Engineer: The target is a bacterial alpha-galactosidase/6-phospho-beta-glucosidase of glycosyl hydrolase family 4, possibly just one domain: MTKFSVVVAGGGSTFTPGIVLMLLVNQDRFPLRALKFYDNDGARQEVIAEACKVILKEKAPDIAFSYTTDPEVAFSDVDFVMAHIRVGKYPMRETG

The starting nanobody, numbered sequentially along its chain, is: EVQLVESGGGLVQAGGSLGLSCSASGLTSDIFMSGWYRQAPGKQREFVARIFSSGSTKYADTVKGRFTISRDNAKNTVYLQMNSLKPEDTAVYYCSSITYEFELYWGQGTLVTVSS

Analyst: Every structure and binding outcome here is predicted, not measured.

Engineer: The binder's Phe32, in CDR1, rests against the target's Ala51 and Val54. Does Phe32 to Pro improve binding?

Analyst: No, predicted binding falls, and no reliable pose emerges. Proline may lose the ring's nonpolar contact and constrain the loop.

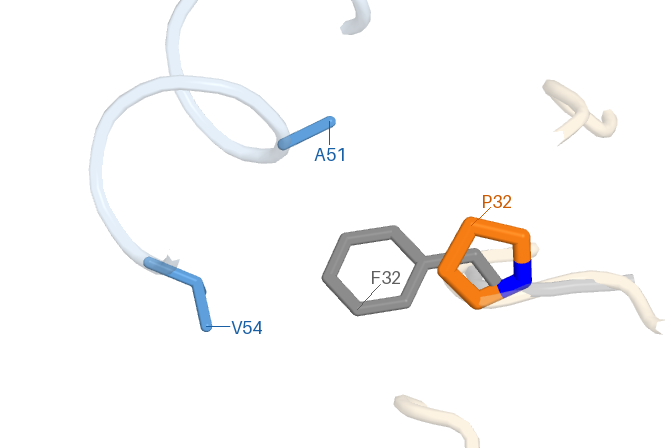
Phe32 to Pro, overlaid on the earlier pose near Ala51 and Val54, with the old side chain gray, the new orange and target residues blue. Throughout, dashed lines are the polar contacts of just the one model drawn; some don't hold up in repeat predictions, and the text doesn't count them.

Engineer: Should I prioritize Phe32 to Trp at the same spot?

Analyst: No, it is expected to bind worse. Its placement is uncertain, but the larger ring may fit this patch poorly.

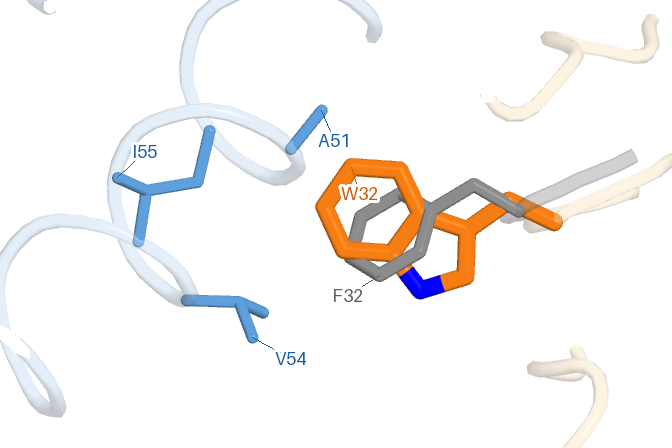
Phe32 to Trp, with the target's Ala51, Val54 and Ile55.

Engineer: In CDR3, Phe102 touches the target's Pro17 and Ile55. Would Phe102 to Pro make the complex more or less stable?

Analyst: Less stable in the prediction, with no dependable pose. Proline probably cannot reach as far across those nonpolar residues.

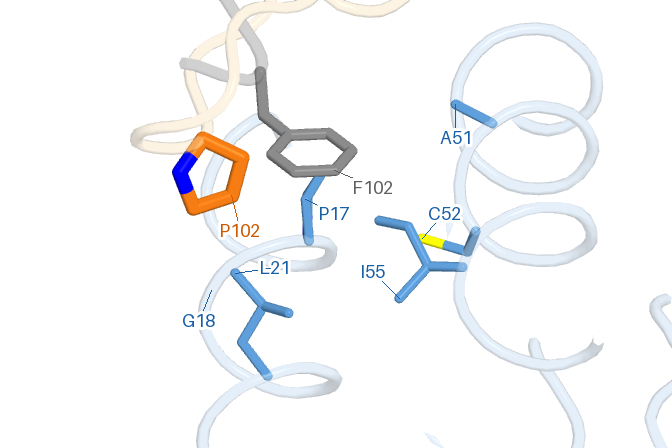
Phe102 to Pro, with the target's Pro17, Leu21 and Ile55.

Engineer: Ile98, also in CDR3, meets the target's Val47 and Ala51. Does Ile98 to Tyr help?

Analyst: No, modelled binding drops. The pose is unresolved, though a hydroxyl could be costly to bury against this nonpolar surface.

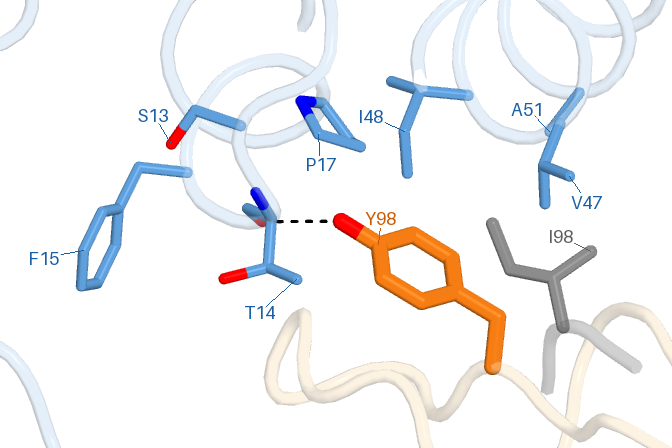
Ile98 to Tyr, with the target's Val47, Ile48 and Ala51.

Engineer: Is Phe102 to Leu, beside the target's Pro17 and Ile55, worth prioritizing?

Analyst: No, predicted binding declines. Without a trustworthy pose, I can only suggest that leucine lacks the ring's broad, flat face.

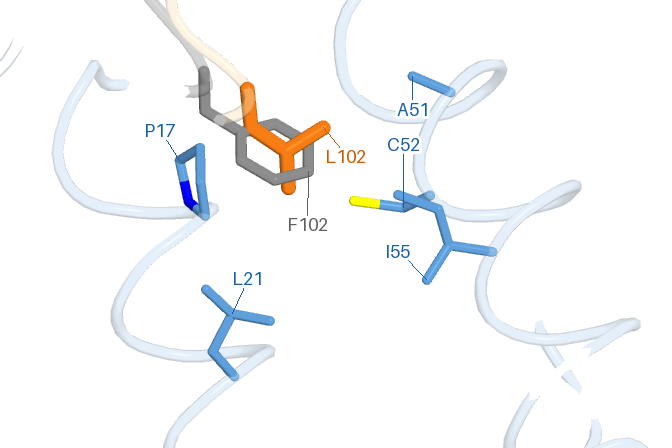
Phe102 to Leu, with the target's Pro17, Leu21 and Ile55.

Engineer: How would Ile98 to Asp, facing the target's Val47 and Ala51, affect stability?

Analyst: The complex is predicted to be less stable, and its arrangement is unclear. A carboxylate would likely give up water there without gaining a partner.

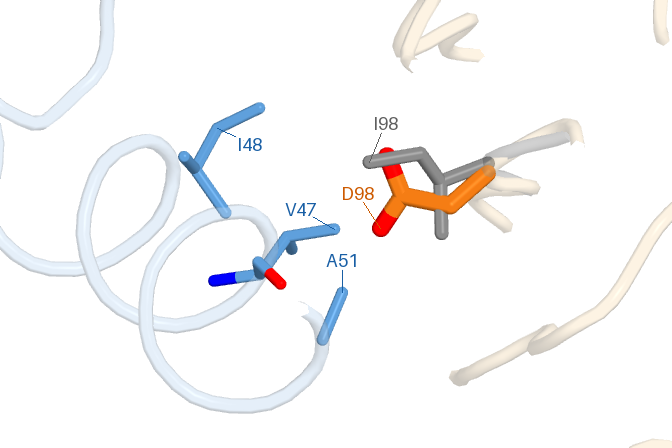
Ile98 to Asp, overlaid on the earlier pose near the target's Val47, Ile48 and Ala51.

Engineer: Does Phe32 to Leu, against the target's Ala51 and Val54, bind better?

Analyst: No, it is computed to bind worse, without a settled pose. Since proline and tryptophan also lose, phenylalanine's particular size and shape may matter.

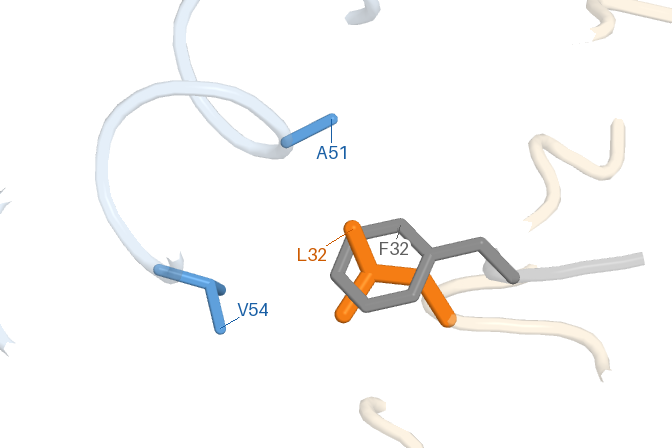
Phe32 to Leu, with the target's Ala51 and Val54.

Engineer: Arg50 in CDR2 forms a salt bridge with the target's Glu46 and touches its Glu50. Should I prioritize Arg50 to His?

Analyst: No, expected binding falls, and the pose is doubtful. Histidine is shorter and mostly neutral, so it probably cannot sustain that bridge.

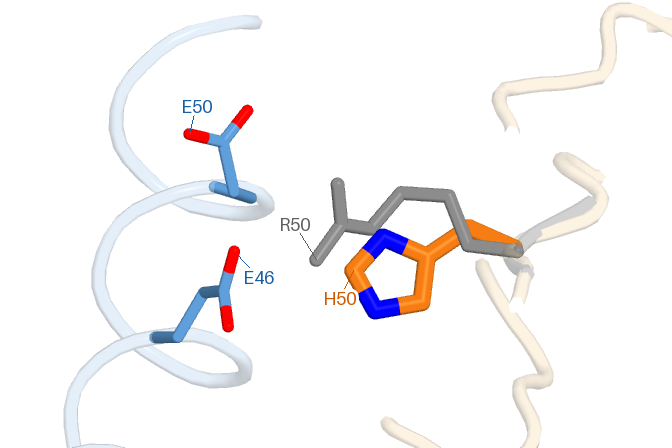
Arg50 to His, overlaid on the earlier pose near the target's Glu46 and Glu50.

Engineer: Leu104 in CDR3 lies against the target's Arg44, Val47 and Ile48. What would Leu104 to Phe do to the complex?

Analyst: It is predicted to destabilize it. No firm pose shows why, but a rigid ring may not fit where leucine does.

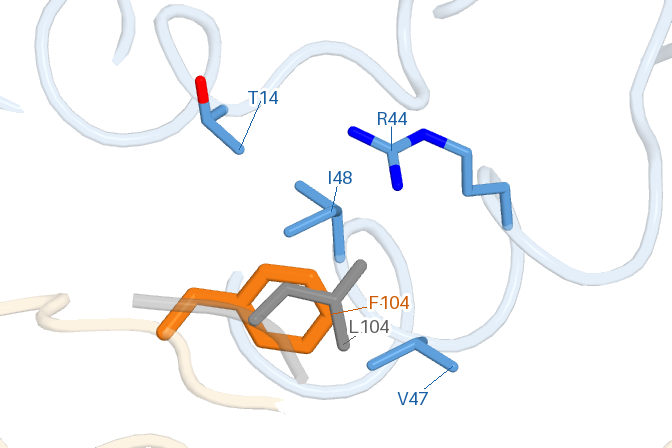
Leu104 to Phe, with the target's Arg44, Val47 and Ile48.

Engineer: Does Phe102 to Tyr, by the target's Pro17 and Ile55, strengthen binding?

Analyst: No, modelled binding weakens, with no reliable placement. The ring remains, so the added hydroxyl is the likely difficulty.

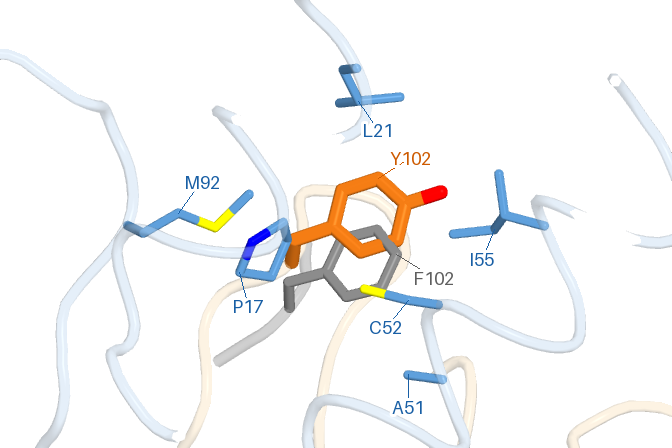
Phe102 to Tyr, with the target's Pro17, Leu21 and Ile55.

Engineer: Should I prioritize Ile98 to Phe, over the target's Val47 and Ala51?

Analyst: Yes, predicted binding rises sharply, and this design becomes the template. Phe98 keeps both contacts and reaches the target's Ile48. Elsewhere, the binder's framework Tyr37 now touches and hydrogen-bonds to the target's Glu46, while Phe102 trades Ile55 for Leu21. The ring probably fills nonpolar space better than isoleucine, without the polar groups of tyrosine or aspartate.

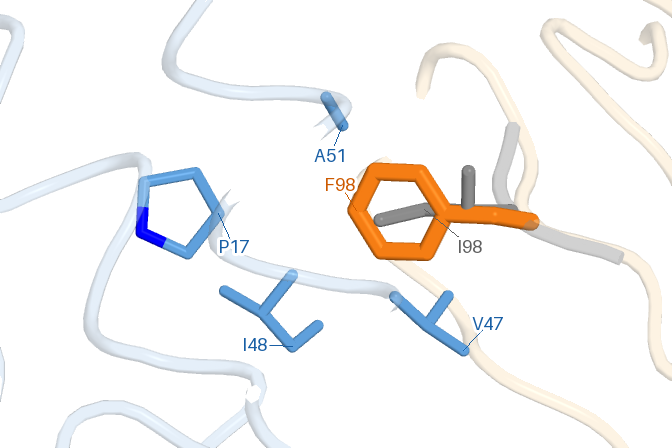
Ile98 to Phe, with the target's Val47, Ile48 and Ala51.

Engineer: In this template, Phe102 contacts the target's Pro17 and Leu21. Is the complex more or less stable with Phe102 to Ile?

Analyst: Much less stable, by prediction. Ile102 keeps Pro17 and picks up the target's Thr14 and Met92, but loses Leu21. Those new contacts apparently cannot replace the ring's fit.

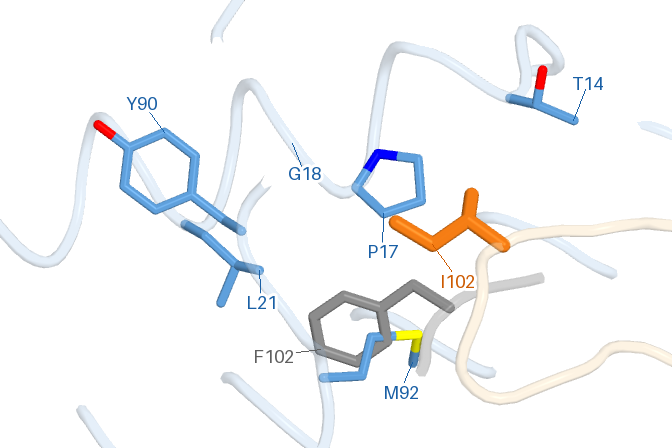
Phe102 to Ile, with the target's Thr14, Pro17, Leu21 and Met92.

Engineer: Phe52 in CDR2 sits on the target's Val54. Does Phe52 to Tyr improve binding?

Analyst: Yes, computed binding goes up, and the edit joins Phe98 in the template. Tyr52 still touches just Val54, so the contacts don't explain the gain.

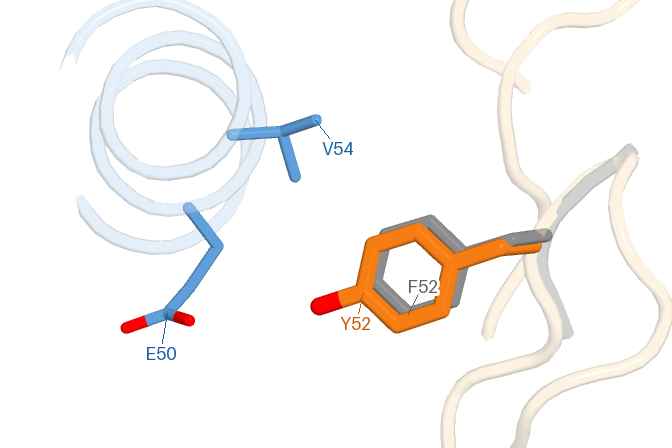
Phe52 to Tyr, with the target's Glu50 and Val54.

Engineer: Leu104 now contacts the target's Arg44 and Val47. Does Leu104 to Gln deserve priority?

Analyst: No, predicted binding falls steeply, and no credible pose remains. An amide probably suits Val47 poorly. With phenylalanine also losing earlier, this position seems to need both nonpolar character and modest size.

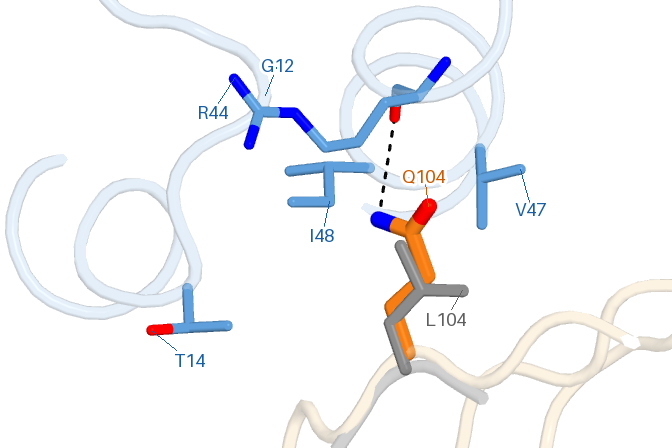
Leu104 to Gln, with the target's Arg44, Val47 and Ile48.

Engineer: On the current template, with Phe102 against the target's Pro17 and Leu21, how would Phe102 to Leu affect stability?

Analyst: The modelled complex is far less stable. Leu102 retains only Pro17, and the binder's Phe98 loses the target's Val47. This suggests the ring at 102 also helps seat the rest of CDR3.

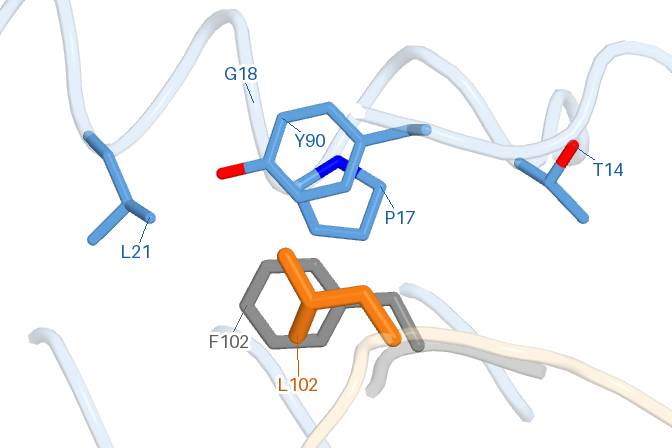
Phe102 to Leu, with the target's Pro17, Gly18 and Leu21.

Engineer: Met33 in CDR1 touches the target's Val47, Glu50 and Ala51. Does Met33 to His bind better?

Analyst: Yes, predicted binding improves, so the template takes this edit. His33 gives up Glu50, stays against Val47 and Ala51, and hydrogen-bonds to Val47's backbone. The binder's Phe32 also reaches the target's Ile55, and Tyr52 gains a hydrogen bond to Glu50. Histidine likely helps by combining compact packing with a polar bond that methionine did not make.

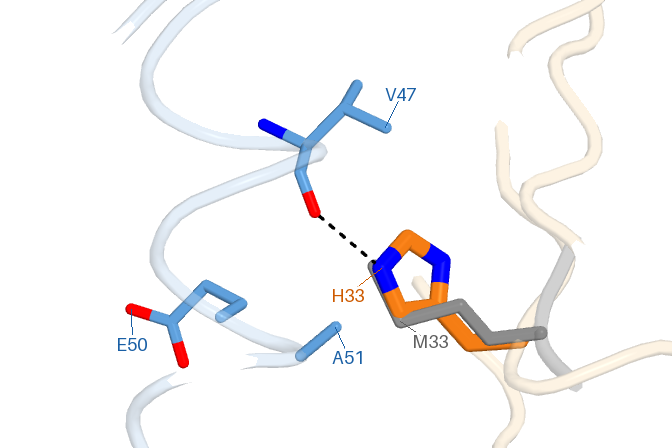
Met33 to His, with the target's Val47, Glu50 and Ala51.

Engineer: Which design is best overall?

Analyst: The one carrying Ile98 to Phe, Phe52 to Tyr and Met33 to His. It has a confidently modelled interface and is predicted to bind far better than the start: EVQLVESGGGLVQAGGSLGLSCSASGLTSDIFHSGWYRQAPGKQREFVARIYSSGSTKYADTVKGRFTISRDNAKNTVYLQMNSLKPEDTAVYYCSSFTYEFELYWGQGTLVTVSS

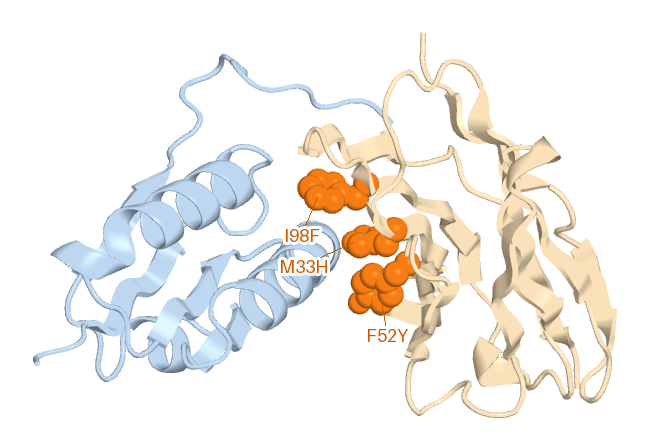
The whole final complex, with the target pale blue, the binder pale orange and the changed side chains as orange spheres.

Engineer: What does this target want from a binder?

Analyst: The predictions favor close nonpolar coverage of its helical surface. On the binder, that means Phe98 over the target's Val47, Ile48 and Ala51, Phe32 over Ala51, Val54 and Ile55, Phe102 against Pro17 and Leu21, and Leu104 against Arg44 and Val47.

They also favor well-placed polar partners: the binder's Arg50 forming salt bridges with the target's Glu46 and Glu50, Tyr52 bonding to Glu50, and His33 to Val47's backbone. Framework residues Tyr37, Arg45, Phe47 and Trp106 add contacts around the target's Ala43, Glu46 and Val47, though their importance is untested.

The predictions argue against hydroxyls at binder positions 98 and 102, a negative charge at 98, histidine at 50, and an amide or aromatic ring at 104. At 32 and 102, every replacement tried for phenylalanine, smaller or larger, lowers predicted binding.